An antibody Fv against a YwqK family antitoxin

An arginine stood out among the tyrosines and leucines of this site, a positive charge on a largely aromatic and hydrophobic surface. It belonged to a YwqK family antitoxin from unclassified Flavobacteriales, possibly one domain of the protein. No binder here was made or assayed; all structures and binding effects were computed.

Target sequence: MKYIIVFISFLISFNICAQKNGEWIKKNSEGIIMEKGFYNNKKKDGEWSYYYDDGIISLKATYFKGVLNGESLRYDLKGNMIADLHYIDGKITGEQTYYYPNGNVLSKGEMENGKENGAWKYFNPNGDLAGYVKYENGIQINELSKKK

Starting Fv: VH: QVQLTESGPGLVAPSQSLSITCTVSGFSLSGSDLHWVRQPPGKGLEWLVVIYPEGDTRYNSALKSRLSISKDNSKSQVFLKMNSLQTDDTAMYYCARDDGKQYWGQGTTLTVSS VL: DIELTQSPATLSVTPGDSVSLSCRASQSVGIVVHWYQQKSHESPRLLIKYADVLESGIPSRFSGSGSGTDFTLSINSVETEDFGMYFCQQSLFYPYTFGGGTKLEIK

Here is the predicted structure of the unmutated complex.
């Protein structure tokens, strides 16, 4: 009876020791890091990095108490930043910027309640202004036009 | 090696609902987008929905009332649910990753017929 | 929604010919148009991104051009492996949309 209780206690302790806390690294079958970050009390906290299957960064996301809070940076397979997004308490909010692979801005504007809101600027790949689109709750109100 | 595999019911009666699963391997859904696209027999491609690595979603507005997308990062699975099926929902359904090098699944056929 | 109109619907050619496929958007999409090839019983394959950027591994006989509402896919000296369907897609505005396709077939 005493050894059975000790065995059950060991299994419970083993499960508790497996709880997520501290630095985390997850690798694919080839040993390439797929994700890396920090857990605080089983919740993602601080900067988390995610990688493509060849080890190039795909996403850097900022968490607070397991919820997106701060910048989220998306990258293409060549390591170029293609999006700079902002989250507050798990919701995309404030100014967002999208990029062409060449690093020039594709579009920028505000998000509210997870959707485009207000006037968004659009650019050509060479950096010249292409025009504006107004949004209400993510719905495009006008066609792309240089008239604001 | 990146792979995407769709699985679904194959044949469904009109007015019913379906769930199609995209199972991925070789990359993290926590760091990648995932799209659904369909193709009716002998016709073109129709984009349905995307789920982004952060969990944000965008739907084809024509279908938004009948579609939902969700994912389970720990199971490497993305789910497409579609309600109120009609015969013109008959198509090949593909999942695809497009946040870098583009990968497509082989597709799964859905037939909506009584 | 942004409609993409592809023309011609069918293009019959002999291997070695050079061809151009047209895609017209119902409103300006800048240069955010992509071209796909789809062979029978296969998934689509990306050829061109952002109107004129050749995807890695795609033969240099493929090229793209255009901006705003008018886009062109060109194939210099068509090879037998090039026969199939070609689709354009815009991804500047939601929902993303595809053209109806152009079938490239042997004469």
């Amino acid at each position: 009876m005493k050894y059975i209780i000790v065995f059950i206690s060991f299994l419970i302790s083993f499960n508790i020791c497996a709880q997520k806390n501290g630095e985390w690294i997850k690798k694919n079958s080839e040993g390439i890091i797929m994700e890396k970050g920090f857990y605080n009390n089983k919740k993602k906290d601080g900067e988390w990095s995610y990688y493509y299957d060849d080890g190039i960064i795909s996403l850097k996301a900022t968490y607070f108490k397991g919820v997106l809070n701060g910048e989220s940076l998306r990258y293409d397979l060549k390591g170029n930043m293609i999006a700079d997004l902002h989250y507050i308490d798990g919701k995309i909010t404030g100014e967002q910027t999208y990029y062409y692979p060449n690093g020039n801005v594709l579009s920028k504007g505000e998000m509210e309640n997870g959707k485009e809101n207000g006037a968004w600027k659009y650019f050509n790949p060479n950096g010249d202004l292409a025009g504006y689109v107004k949004y209400e709750n993510g719905i495009q109100i006008n066609e792309l036009s240089k008239k604001k | 090696q990146v792979q995407l595999t769709e699985s679904g019911p194959g044949l469904v009666a009109p007015s019913q609902s379906l769930s199609i699963t995209c199972t991925v391997s070789g990359f993290s859904l926590s760091g990648s987008d995932l799209h659904w696209v369909r193709q009716p027999p002998g016709k073109g491609l129709e984009w349905l929905v995307v789920i982004y690595p952060e969990g944000d979603t965008r739907y084809n507005s024509a279908l938004k009332s009948r579609l939902s997308i969700s994912k389970d990062n720990s199971k490497s699975q993305v789910f497409l649910k579609m309600n109120s099926l009609q015969t013109d929902d008959t198509a090949m359904y593909y999942c695809a990753r497009d946040d870098g090098k583009q990968y497509w699944g082989q597709g799964t056929t859905l037939t909506v017929s009584s | 929604d942004i409609e993409l109109t592809q023309s011609p619907a069918t293009l019959s050619v002999t291997p070695g010919d050079s061809v151009s496929l047209s895609c017209r958007a119902s409103q300006s999409v800048g240069i955010v148009v992509h071209w796909y090839q789809q062979k029978s019983h296969e998934s689509p394959r990306l050829l061109i991104k952002y109107a004129d950027v050749l995807e890695s591994g795609i033969p240099s006989r493929f090229s793209g051009s255009g901006s705003g509402t008018d886009f062109t896919l060109s194939i210099n000296s068509v090879e037998t492996e090039d026969f199939g369907m070609y689709f354009c897609q815009q991804s500047l505005f939601y929902p993303y949309t595809f053209g109806g396709g152009t079938k490239l077939e042997i004469k």

Numbering is sequential along each chain. H: and L: mark the binder's heavy and light chains, and unprefixed residues are the target's. The arginine was R74. Each mutant was built on, and compared with, the best design so far, called the parent sequence.

The first mutant was H:G26R/L:Y94Q. H:G26 in CDR-H1 had grazed D53, and L:Y94 in CDR-L3 had grazed E116. It was predicted to bind far less avidly than the parent sequence. The arginine formed no salt bridge with D53, and the glutamine made no steady contact. These small differences did not explain so large a loss.

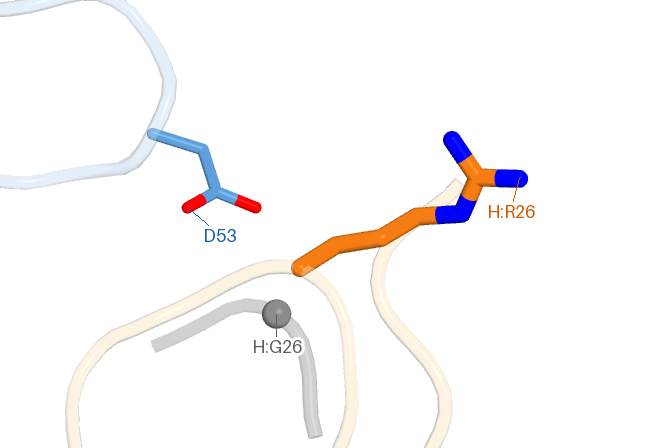
H:G26R near D53, with the old side chain gray, the new one orange and target residues blue. In every panel, a dashed line is a polar contact in that particular model; the text goes by what most predictions agree on, which may be fewer bonds.

H:R58V replaced the CDR-H2 arginine that formed a salt bridge with E116. Predicted affinity fell sharply, and no reliable pose emerged. A short, uncharged valine cannot pair with glutamate, which suggested that the bridge anchored the complex.

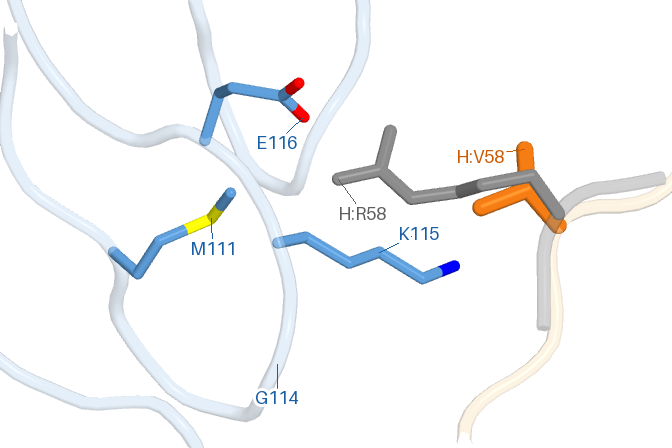
H:R58V, laid onto the earlier pose, near M111, G114, K115 and E116.

H:R58H/H:G100V changed the same arginine along with a CDR-H3 glycine that had brushed L77. Modelled recognition was much poorer, and the binder could not be placed with confidence. Histidine is shorter than arginine and mostly neutral, so losing the bridge was a plausible cause, though the valine may have contributed.

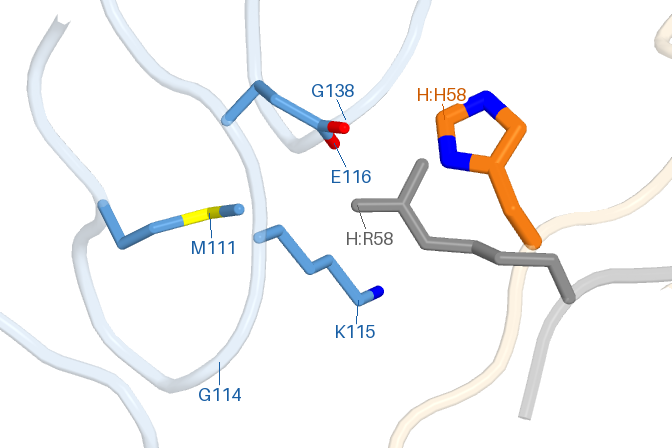
H:R58H near M111, G114, K115 and E116.

L:I31A shortened a CDR-L1 residue that had rested against Y100 and P125. This mutant was expected to bind more avidly and became the parent sequence. Alanine kept only the P125 contact, while L:S28 reached L144, the H:D99 backbone hydrogen-bonded to that of L77, and H:K64 no longer lay near the like-charged K115. Trimming the branched side chain may have let the Fv settle more comfortably.

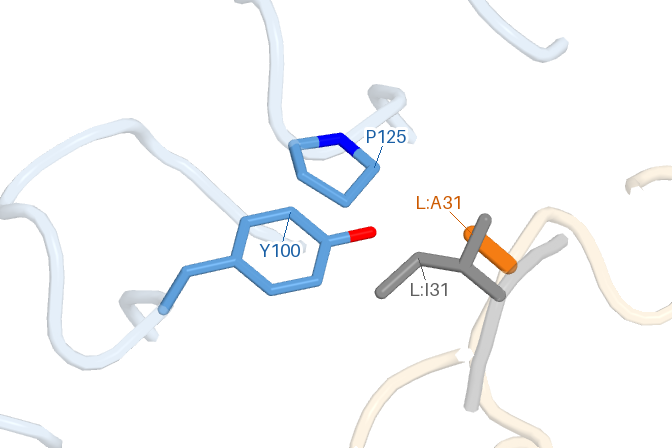
L:I31A beside Y100 and P125.

H:G31D put a charged side chain on a CDR-H1 glycine whose backbone hydrogen-bonded to S58. Computed affinity dropped steeply, with no trustworthy pose. There was probably little room for a side chain where the backbone came so close to the target.

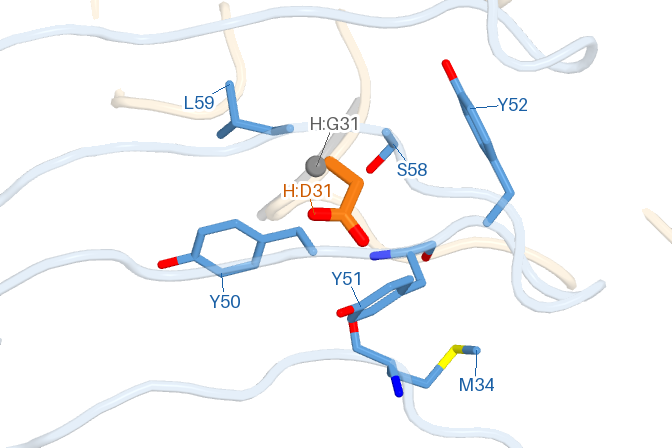
H:G31D, laid onto the earlier pose, near Y50, Y51, Y52, S58 and L59.

Next came H:E54Y/L:V32I. H:E54 in CDR-H2 had paired with R74, hydrogen-bonded to S72 and lain against L59, L68 and Y87; L:V32 had only skimmed Y100 and L106. Predicted recognition was poorer than in the parent sequence. The isoleucine reached L106 and the tyrosine met Y87 and I92, but the glutamate's polar bonds vanished, as did the hydrogen bonds from H:G31 to S58 and H:D56 to Y87. The new packing probably could not repay those losses, although neither swap was tried alone.

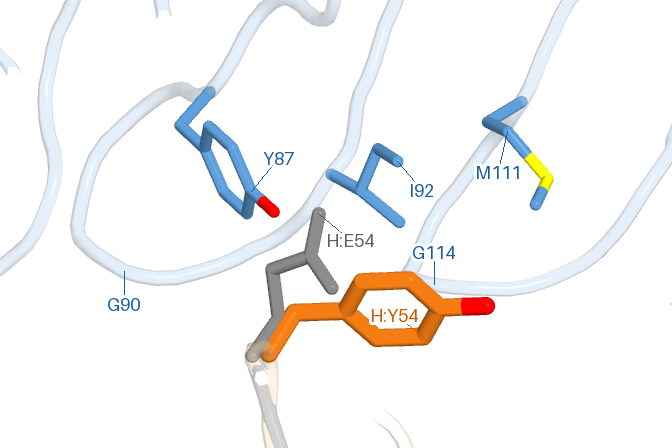
H:E54Y near Y87, I92 and M111, with the old binder laid onto the new pose.

H:D99L/L:A31L introduced two leucines. H:D99 in CDR-H3 had leaned on Y52 and bonded through its backbone to L77, and L:A31 had touched P125. The mutant was predicted to bind about as well as the parent sequence, which was kept. L:L31 still met P125, while H:L99 only grazed Y52, R74 and I82. Elsewhere H:V2 packed against D53, H:S28 against E35, and the H:G100 backbone bonded to Y52, but L:S28 left L144. Gains and losses may have cancelled.

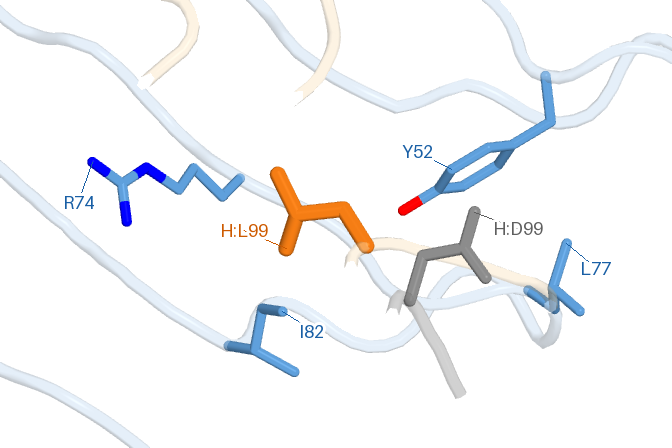
H:D99L near Y52, R74, L77 and I82.

L:V29Y enlarged a CDR-L1 valine that had scarcely reached L144. Predicted affinity was greatly diminished. Tyrosine only brushed N124 and L144, and both L:S28 and L:F93 lost their hold on L144. The valine may have supported the loop's shape in a way the bulky ring could not.

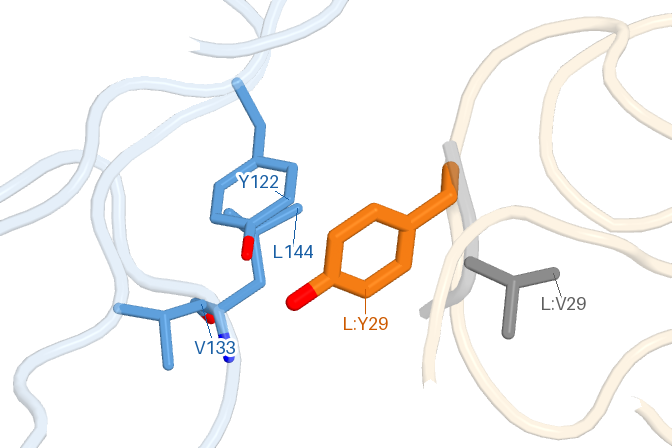
L:V29Y near Y122, V133 and L144.

H:G100P/L:L92Y changed a glycine then grazing D76 and a CDR-L3 leucine seated on Y122. Recognition was computed to be far poorer. Yet proline met Y52, and tyrosine kept Y122, added L106 and hydrogen-bonded to the F123 backbone. Meanwhile the bond from H:D99 to L77 and the contact of L:S28 with L144 disappeared, and H:K64 again approached K115. Proline may have constrained CDR-H3 unfavorably, but the two effects could not be separated.

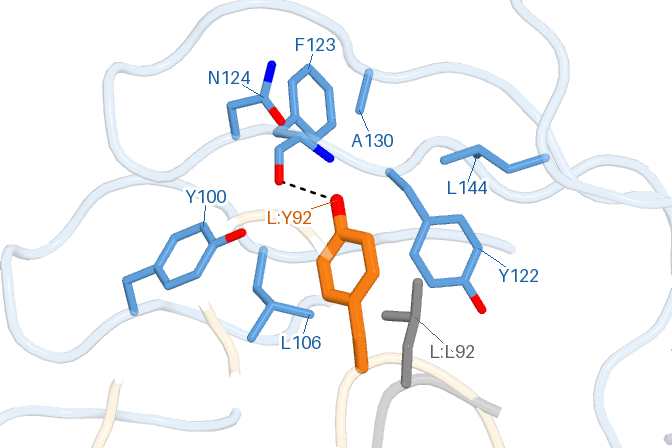
L:L92Y near L106, Y122 and F123.

H:D99F returned to the aspartate that contacted Y52 and L77. This mutant was likely, by the modelling, to bind more avidly, and it became the parent sequence. Phenylalanine lay against both Y52 and R74, plausibly because a flat ring suits aromatic and guanidinium neighbors. The H:V2, H:S28 and H:G100 contacts seen with leucine reappeared, so the ring's closer packing may have made the difference.

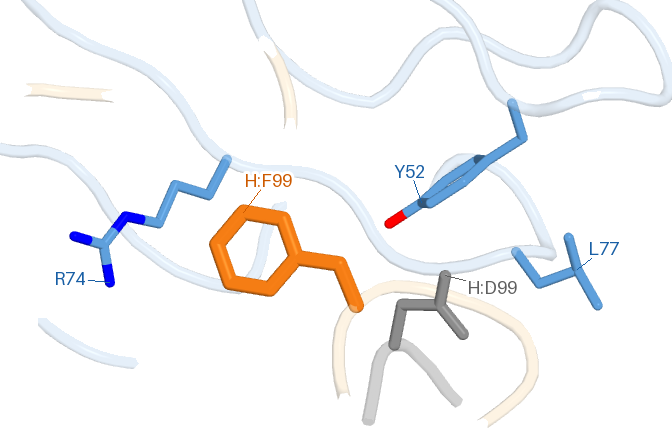
H:D99F near Y52, R74 and L77.

H:G31N placed a neutral amide on the glycine that bonded to S58. Predicted affinity fell far below that of the parent sequence. Asparagine hydrogen-bonded to S58 and the Y51 backbone, but H:S28 lost E35 and H:V2 lost D53. Making room for it apparently displaced its neighbors.

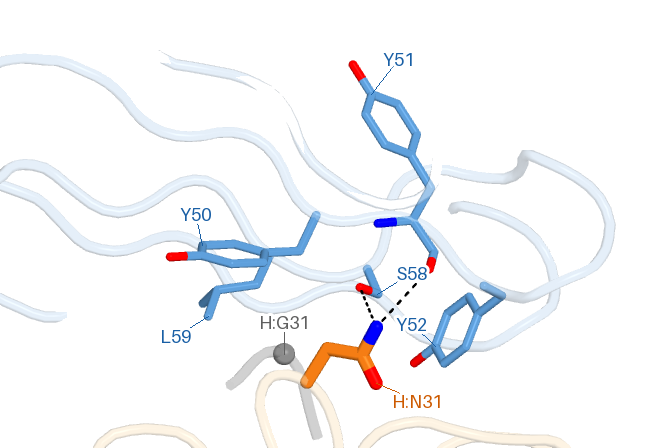
H:G31N near Y50, Y51, Y52, S58 and L59.

H:G31I gave that same S58-bonded glycine a hydrophobic side chain. Modelled recognition was much poorer. Isoleucine packed against Y50 and L59, but the pose shifted and the same E35 and D53 contacts were lost. Charged, polar and hydrophobic replacements had all fared badly, pointing to a need for glycine's small size or backbone freedom.

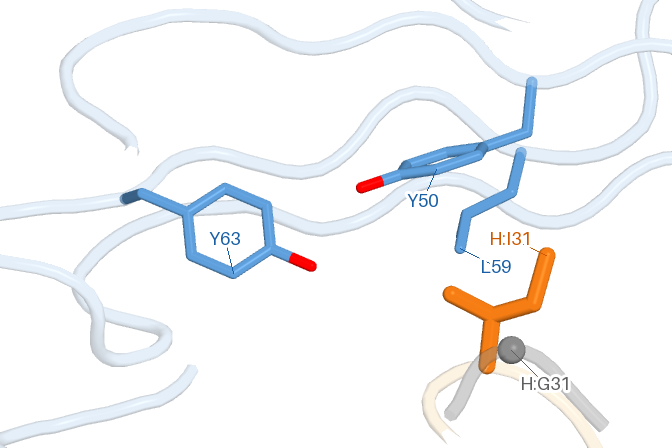
H:G31I near Y50, L59 and Y63, with the old binder laid onto the new pose.

L:V33L altered a CDR-L1 residue with no steady target contact. The mutant was expected to bind about as well as the parent sequence, which stayed in place. Leucine made no steady contact either, consistent with a conservative swap outside the interface.

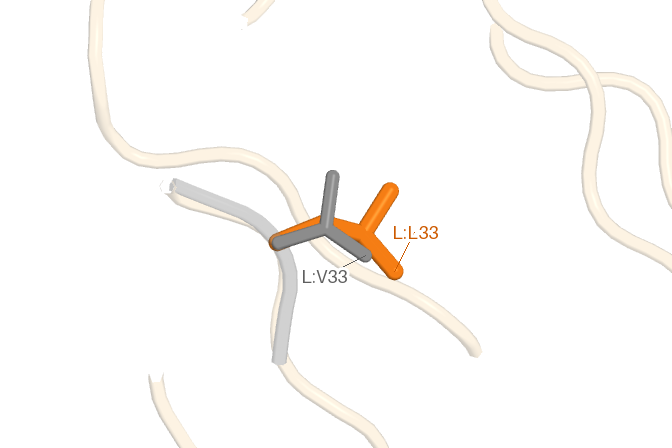
L:V33L, with no target residue close enough to be drawn.

H:S32F/L:G30L enlarged two small residues. H:S32 in CDR-H1 had made no lasting contact, and L:G30 in CDR-L1 had skimmed N124 and L144. Predicted affinity improved, and both swaps were carried forward. Phenylalanine settled against Y51, Y52 and S58, and leucine against Y122, A130 and L144, although L:F93 lost L144 and L:V32 lost L106. Each probably covered unused hydrophobic surface, but their shares of the gain were unknown.

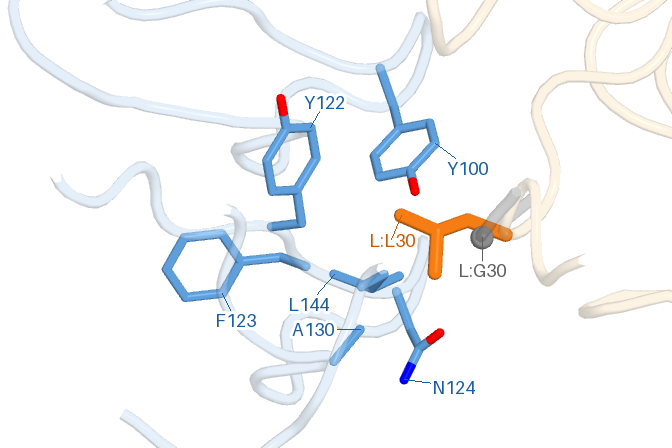
L:G30L near Y122, N124, A130 and L144.

The best design overall was H:S32F/H:D99F/L:G30L/L:I31A, predicted to bind far better than the start, with a confidently modelled interface.

Final Fv: VH: QVQLTESGPGLVAPSQSLSITCTVSGFSLSGFDLHWVRQPPGKGLEWLVVIYPEGDTRYNSALKSRLSISKDNSKSQVFLKMNSLQTDDTAMYYCARDFGKQYWGQGTTLTVSS VL: DIELTQSPATLSVTPGDSVSLSCRASQSVLAVVHWYQQKSHESPRLLIKYADVLESGIPSRFSGSGSGTDFTLSINSVETEDFGMYFCQQSLFYPYTFGGGTKLEIK

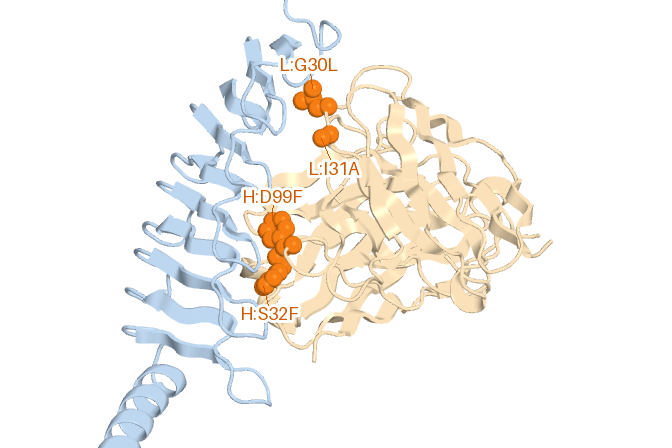
The final complex, with the target pale blue, the binder pale orange and the changed side chains as orange spheres.

For this target, the predictions favored keeping two charge pairs, H:R58 with E116 and, less certainly, H:E54 with R74, along with glycine at H:31 beside S58. They favored an aromatic ring at H:99 against R74 and a small side chain at L:31 against P125. As a pair, an aromatic at H:32 by Y51 and Y52 and an aliphatic residue at L:30 by Y122, A130 and L144 also helped. The swaps to avoid were those that removed the salt bridges, added a side chain at H:31 or put a bulky ring at L:29. Replacing H:G26 or H:G100 called for caution, though each was changed only alongside another swap. New contacts were not enough when the modelled complex gave up established ones to make them.